# Shaping a minibinder against a Pseudomonadota toxin

The surface this binder covers is mostly helical, with a short stretch of strand at one side, and it mixes hydrophobic side chains with acidic ones. It belongs to the target, a toxin from Pseudomonadota, whose sequence here may be just one domain. Every structure and outcome below is computed, and none has been checked by experiment.

Target sequence: MKRLLFSPAAQRDVEGIWEYSADQWGVDQADHYVDMIGDACTSLATRLRQGVIVDAREGYRKLLVASHAIYYRDEDEAIAIIRVLHGRQDRARNLP

Starting minibinder, 82 residues: MSPEAQRVQEKLLAIVLDEISRHPGKRSFKASYPLSPSLAKDTFAVHFIAFGIKRQIWRYGMKIAEAKVEGGKLILTVAKRQ

This is the structural model for those sequences.
């Protein structure tokens, strides 16, 4: 299993997703949704799943999970989660 | 998360929950817990601790208004969400 690392931006993305979900549907639903995102990230680190290559952004992959896309880099020793963006924000220009 | 970071989260959460329970009308308060020098410099772990506590207090109508490291302690400002 590779190490799983979150960029500062990805950390803020997940926190925002949680807050929005908690306000809309309550804490239990928000926790479930964030857990589902976390499980998807773990599946990348255990190589059970692999995202698709992001066109025109060398080294980036994305994995769709419910209403969000996980943008990450598959590095030798780590899966680096760079952003977690909503479908309406799912653009390569939001990547560093 | 390291065992140390997990222990800090548990201890600080207990302090916050106790204050919420004892003073349910209080609109804002601070809670703090000591950090080792290495944990105090680990901004990622500190942020993760604060997020874990936020998730646990949200149901009581509370939020983390500020989280900072000062004087070797993690200091949370806990406030009503509304």
């Amino acid at each position: 299993m590779k190490r799983l690392l979150f960029s500062p931006a990805a950390q803020r993305d997940v926190e925002g997703i949680w807050e929005y979900s908690a306000d809309q549907w309550g804490v239990d639903q928000a926790d479930h949704y964030v857990d589902m995102i976390g499980d998807a990230c773990t599946s990348l680190a255990t190589r059970l799943r692999q995202g698709v290559i992001v066109d025109a952004r060398e080294g980036y992959r994305k994995l769709l999970v419910a209403s969000h896309a996980i943008y990450y880099r598959d590095e030798d020793e780590a899966i680096a989660i760079i952003r977690v963006l909503h479908g309406r924000q799912d653009r390569a220009r939001n990547l560093p | 998360m390291s065992p140390e970071a997990q222990r800090v989260q548990e201890k600080l959460l207990a302090i916050v929950l106790d204050e919420i329970s004892r003073h349910p009308g209080k609109r804002s308060f601070k809670a703090s817990y000591p950090l080792s020098p290495s944990l105090a410099k680990d901004t990622f772990a500190v942020h993760f601790i604060a997020f874990g506590i936020k998730r646990q207090i949200w149901r009581y109508g509370m939020k983390i208004a500020e989280a900072k490291v000062e004087g070797g302690k993690l200091i949370l400002t806990v406030a009503k969400r509304q």

The binder meets the toxin through its third helix. Its Phe44 rests on target Phe6 and Gln11, His47 on Gln11, and Phe51 on Glu15 and Trp18. Binder Lys54 and Arg55 form salt bridges with target Glu19 and Asp31 respectively, while Trp58 covers target Trp18, Glu19, Ala22 and Val27. Each round applies swaps to the best design so far, always in the binder and in helix 3 unless noted.

## Round 1

With Phe44Asn and His47Ser, is predicted binding tightened or loosened? Greatly tightened, by the look of it.

Asn44 keeps the contact with target Phe6, trades Gln11 for Leu5, and hydrogen bonds to the Phe6 backbone. Ser47 hydrogen bonds to target Gln11, where histidine only rested. Binder Phe48 also settles against Phe6, and Lys54 against Glu19. Asparagine plausibly suits a strand's polar backbone, but neither swap is tested alone. Both carry forward.

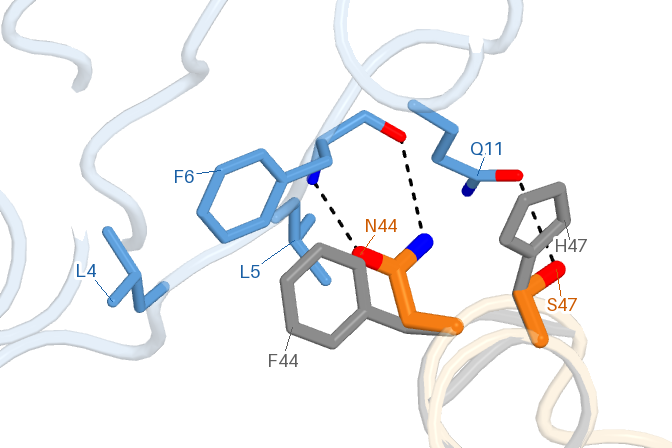
Phe44Asn and His47Ser near target Leu5, Phe6 and Gln11, with the old binder laid onto the new pose, old side chains gray, new ones orange and target residues blue. Only one of the repeated predictions is pictured each time, with dashes for its possible hydrogen bonds; the text follows the consensus of the predictions, so the two can differ.

## Round 2

Which direction does predicted affinity move with Phe51Asn and Trp58Arg? Sharply downward.

Phe51 lies against target Val14, Glu15, Trp18 and Val34, and Trp58 covers the neighboring patch. With both rings replaced by polar groups, the binder has no reliable placement, probably because so much hydrophobic contact disappears. Neither swap stays.

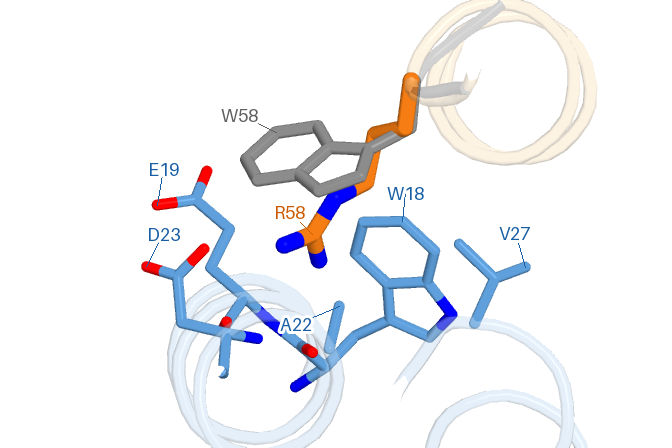
Trp58Arg, overlaid on the earlier pose, near target Trp18, Ala22 and Val27.

## Round 3

Is modelled binding better after Lys54Tyr, or not? Better, yes.

The salt bridge to target Glu19 becomes a hydrogen bond, and tyrosine also leans on target Trp18. That aromatic contact may outweigh both the lost charge pair and binder Trp58 slipping off Glu19. Tyr54 joins the best design so far.

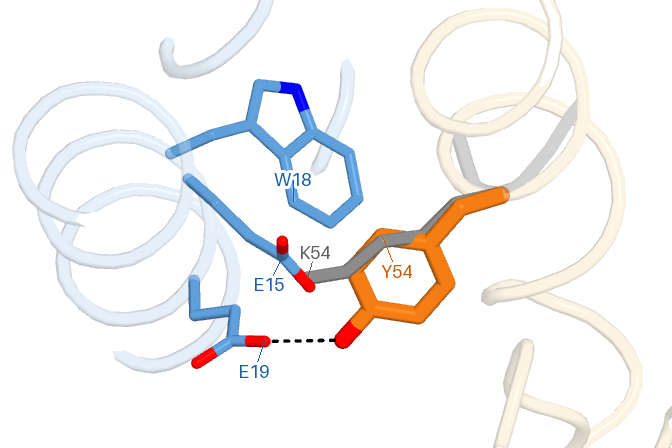
Lys54Tyr beside target Glu15, Trp18 and Glu19.

## Round 4

Is Asn44Asp with Phe51Leu a gain, a loss or neutral for predicted binding? A large loss.

No dependable complex emerges. Aspartate lacks the amide donor that may bond to the target's Phe6 backbone, and leucine offers less surface to target Val14, Trp18 and Val34. Either could be responsible, and both are dropped.

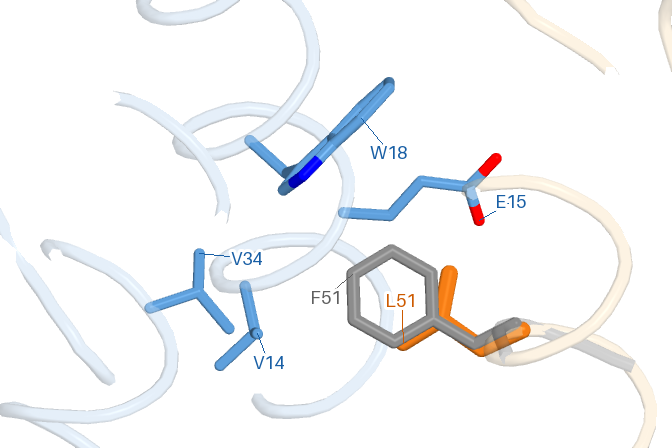
Phe51Leu, overlaid on the earlier pose, near target Val14, Trp18 and Val34.

## Round 5

Does Arg27Glu tighten or loosen computed binding? Seemingly neither.

This binder loop position makes no lasting contact with the toxin before or after, which probably explains why reversing its charge matters so little. Arg27 stays.

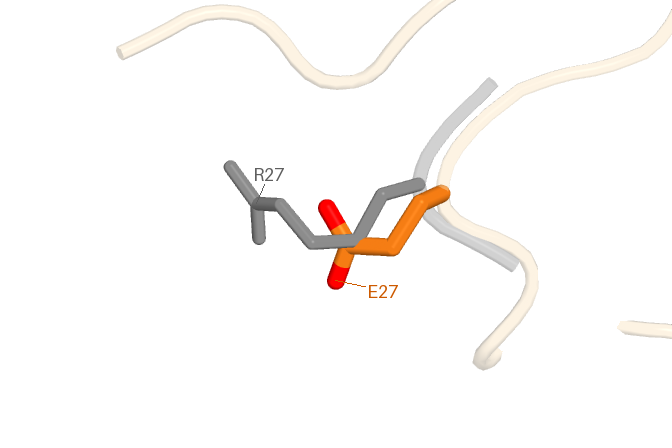
Arg27Glu, with no target residue near enough to draw.

## Round 6

Where does expected affinity go with Ser47Gln and Arg55Leu? Far downward.

Ser47 hydrogen bonds to target Gln11, while Arg55 lies along target Trp18 and pairs with Asp31 and Asp35. The variant cannot be placed with confidence. Leucine's inability to form salt bridges is a plausible cause, though the longer glutamine may contribute. Both are discarded.

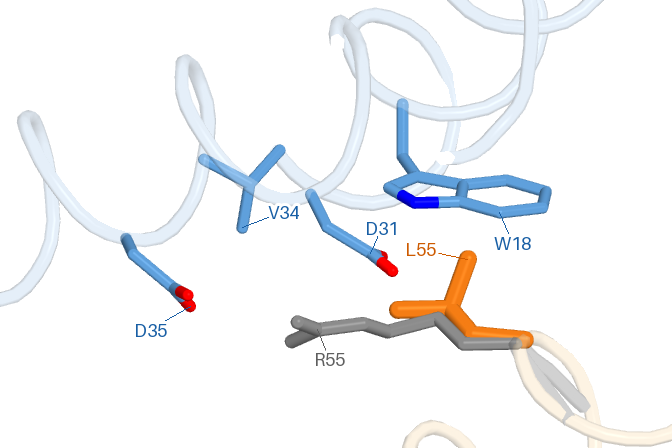
Arg55Leu, overlaid on the earlier pose, near target Trp18, Asp31 and Asp35.

## Round 7

Is predicted binding better after Trp58Pro? No, it is much worse.

Tryptophan spans target Trp18, Ala22, Asp23 and Val27, and with proline the binder's placement becomes uncertain. Proline both removes a broad ring and tends to disrupt helices, so the damage may reach the backbone. Trp58 remains.

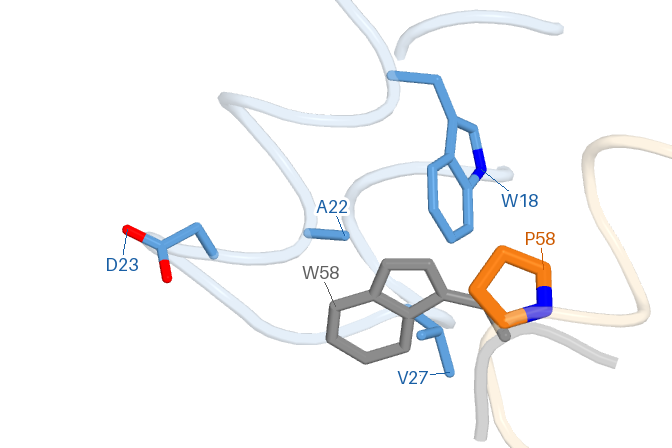
Trp58Pro near target Trp18, Ala22, Asp23 and Val27.

## Round 8

Do Phe51Met and Arg55His amount to a gain, a loss or no change in modelled binding? A heavy loss.

No convincing arrangement is found. Methionine lacks the flat ring that meets target Val14 and Trp18, and histidine, short and mostly uncharged, seems a poor partner for target Asp31 and Asp35. Their effects cannot be separated, and neither is kept.

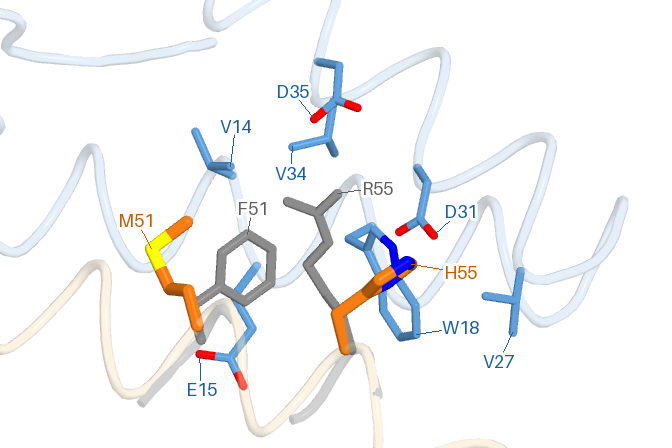
Arg55His and Phe51Met, overlaid on the earlier pose, near target Val14, Trp18, Asp31 and Asp35.

## Round 9

With Phe48Asn, is predicted binding tighter or looser? Much looser, it appears.

Phe48 touches target Phe6, whereas asparagine holds on to nothing. This lone swap suggests that the meeting of aromatic rings matters, even though it involves so little of the target. Phe48 is retained.

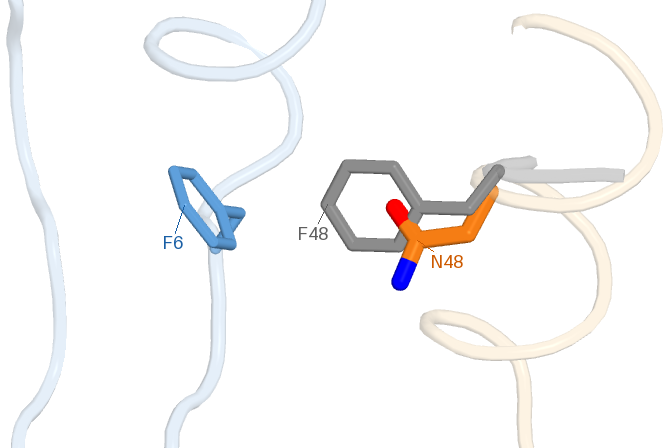
Phe48Asn beside target Phe6.

## Round 10

Which way does computed affinity move with Ser47Phe, Tyr54Lys and Gln56Arg? Upward.

Phe47 gives up serine's hydrogen bond to lie across target Gln11 and Glu15. The restored Lys54 leaves target Trp18 but forms salt bridges with both Glu15 and Glu19, and binder Trp58 regains Glu19. Position 56 has no steady partner either way. Lysine trails tyrosine in round 3, so its value may depend on its neighbors, or the other swaps may compensate. All three carry forward.

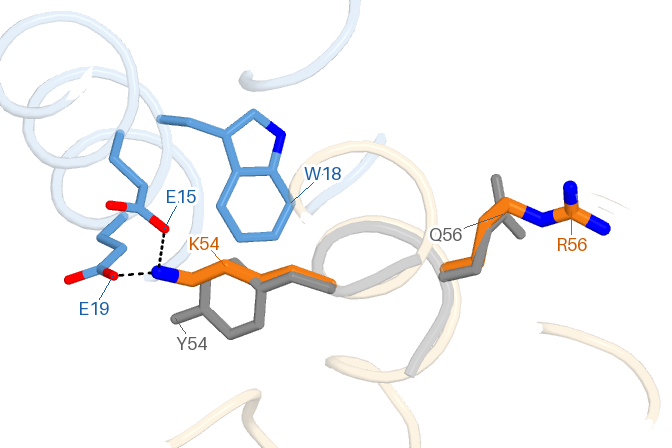
Tyr54Lys and Gln56Arg with target Glu15, Trp18 and Glu19.

## Round 11

For predicted binding, is Phe48Trp with Phe51Asn a gain, a loss or neutral? A large loss.

Trp48 keeps target Phe6 and adds Val14, and binder Lys54 reaches Trp18. Asn51, however, only grazes target Glu15, abandoning Val14, Trp18 and Val34. That lost hydrophobic contact is the likelier cause. Both swaps are set aside.

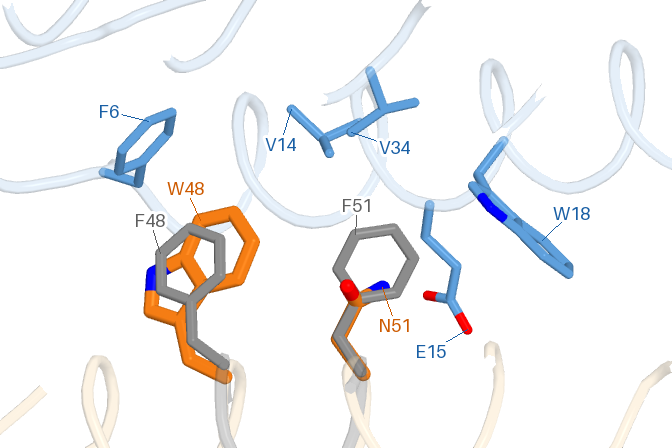
Phe51Asn and Phe48Trp near target Phe6, Val14, Trp18 and Val34.

## Round 12

Is binding expected to improve after Phe51Leu, Trp58His and Met62Arg? No, it comes out far worse.

Leu51 merely brushes target Val14. His58 keeps target Trp18 and Val27 but loses Glu19 and Ala22. Position 62, on the binder's second strand, makes no stable contact before or after. The smaller side chains at 51 and 58 probably cover too little, although binder Arg55 gains packing against Asp31. None is adopted.

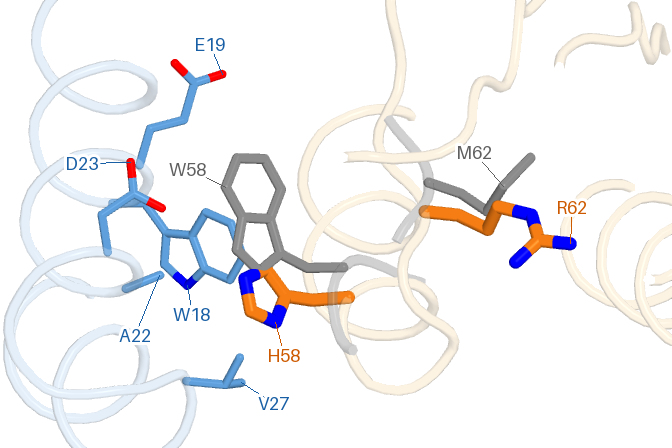
Trp58His and Met62Arg with target Trp18, Glu19, Ala22 and Val27.

## Round 13

Does Phe47Asn tighten or loosen modelled binding? It loosens it greatly.

Asparagine touches and hydrogen bonds to target Gln11 but misses Glu15. Binder Asn44 also loses its packing on Phe6, and Lys54 its packing on Glu15. Although serine serves here in earlier designs, in this setting the ring seems to help seat its neighbors. Phe47 stays.

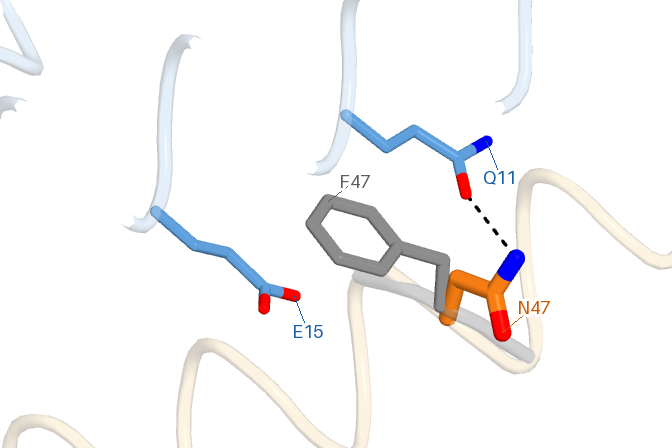
Phe47Asn beside target Gln11 and Glu15.

## Round 14

Which direction does predicted affinity take with Asn44Tyr, Phe47Leu and Arg55Asp? Steeply downward.

The binder finds no trustworthy position. Asp55 would put a negative charge near target Asp31 and Asp35, tyrosine may forfeit the bond to the Phe6 backbone, and leucine may cover Gln11 and Glu15 less well. Any could contribute, and all are dropped.

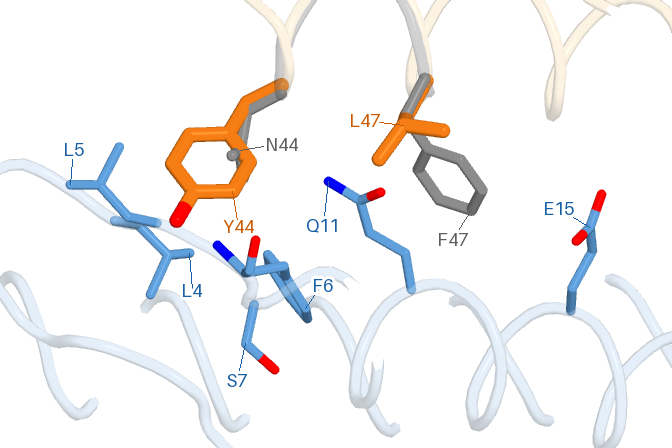
Asn44Tyr and Phe47Leu, overlaid on the earlier pose, near target Leu5, Phe6, Gln11 and Glu15.

## Round 15

Are Asn44Lys and Trp58Leu a gain, a loss or neutral for computed binding? A severe loss.

The binder sits differently. Residue 44 leaves the target's strand for Glu15, Trp18 and a salt bridge with Glu19, while residue 58 moves from the Trp18 patch to target Met1 and Thr42. Changing anchors at both ends of the interface may free the helix to relocate. Neither swap is kept.

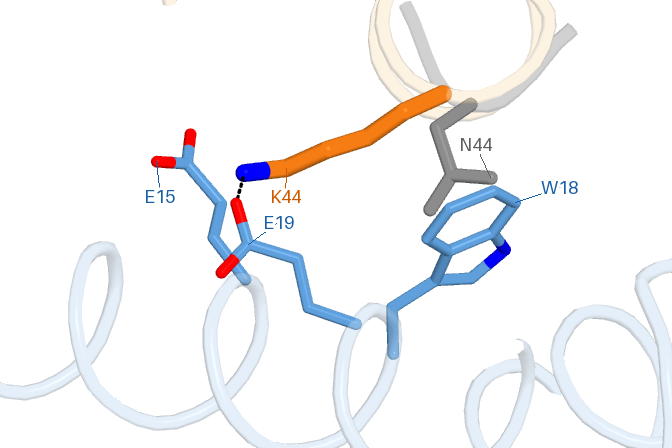
Asn44Lys near target Glu15, Trp18 and Glu19, with the old binder laid onto the new pose.

## Round 16

Is predicted binding better after Phe51Tyr, or not? It is worse.

Tyrosine meets the same target residues, Val14, Glu15, Trp18 and Val34, so the contacts do not explain the decline. Perhaps its hydroxyl is costly to bury in a largely hydrophobic spot. Phe51 remains.

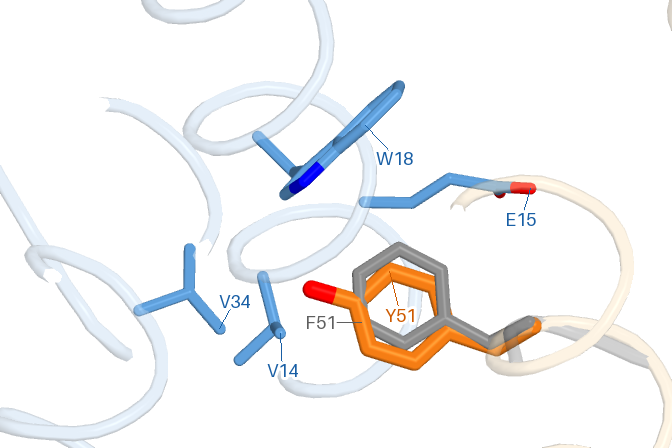
Phe51Tyr among target Val14, Glu15, Trp18 and Val34.

## Round 17

With Phe51Lys, Trp58Phe and Arg59Asp, is expected binding tightened or loosened? Loosened a great deal, by the look of it.

No reliable fit appears. Lysine brings charge to the patch around target Val14, and phenylalanine shrinks the ring covering Trp18 and Ala22. Arg59, in a binder loop, only skims target Val27 and Asp28, but aspartate there could repel Asp28. The causes are entangled, and none of the swaps stays.

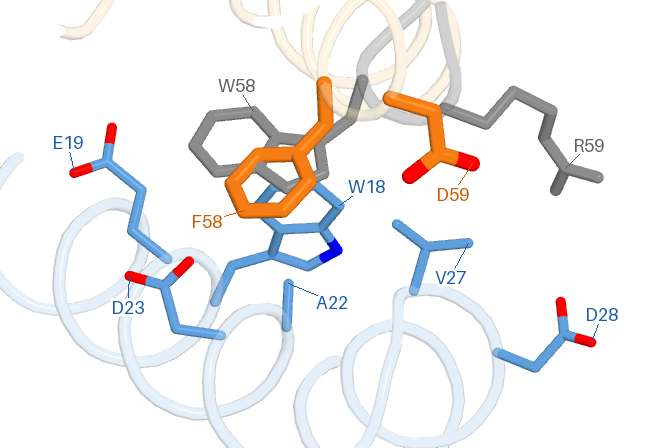
Trp58Phe and Arg59Asp near target Trp18, Ala22, Val27 and Asp28.

## Round 18

Is Ala50Val with Phe51Leu a gain, a loss or neutral in predicted binding? A large loss.

Neither residue at 50 keeps contact with the toxin. Leu51 retains only a faint touch on target Val14, and binder Lys54 shifts its packing from Glu19 to Trp18. Leucine probably underfills the ring's space, though an indirect effect of valine is possible. Both are discarded.

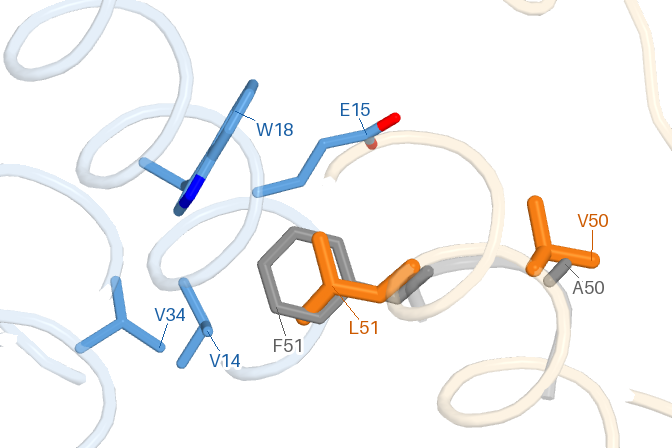
Phe51Leu and Ala50Val near target Val14, Glu15, Trp18 and Val34.

## What this target wants

The best design overall comes from round 10, and its predicted binding is far better than the start's, with a confidently modelled interface. Its net swaps are Phe44Asn, His47Phe and Gln56Arg.

Final sequence: MSPEAQRVQEKLLAIVLDEISRHPGKRSFKASYPLSPSLAKDTNAVFFIAFGIKRRIWRYGMKIAEAKVEGGKLILTVAKRQ

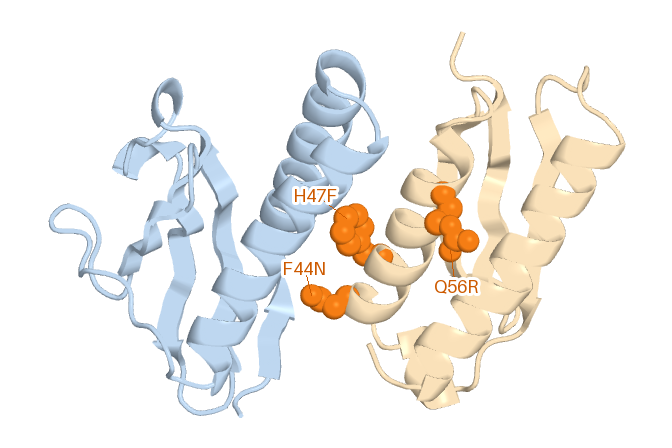
The final complex, with the target pale blue, the binder pale orange and side chains differing from the start as orange spheres.

The predictions favor a helix with an aromatic face: Phe47 across target Gln11 and Glu15, Phe48 on Phe6, Phe51 against Val14, Trp18 and Val34, and Trp58 over Trp18, Ala22 and Val27. Single swaps support each, though at 58 only proline is tried alone.

They also favor polar partners around that face: Asn44 for the target's Phe6 backbone, Lys54 for Glu15 and Glu19, and Arg55 for Asp31 and Asp35. These rest on combined swaps, and tyrosine beats lysine at 54 in an earlier setting.

The models disfavor shrinking the rings or making them polar, placing proline at 58 and, less certainly, removing the positive charge at 55. At 51, no variant that replaces phenylalanine does as well, even one with tyrosine.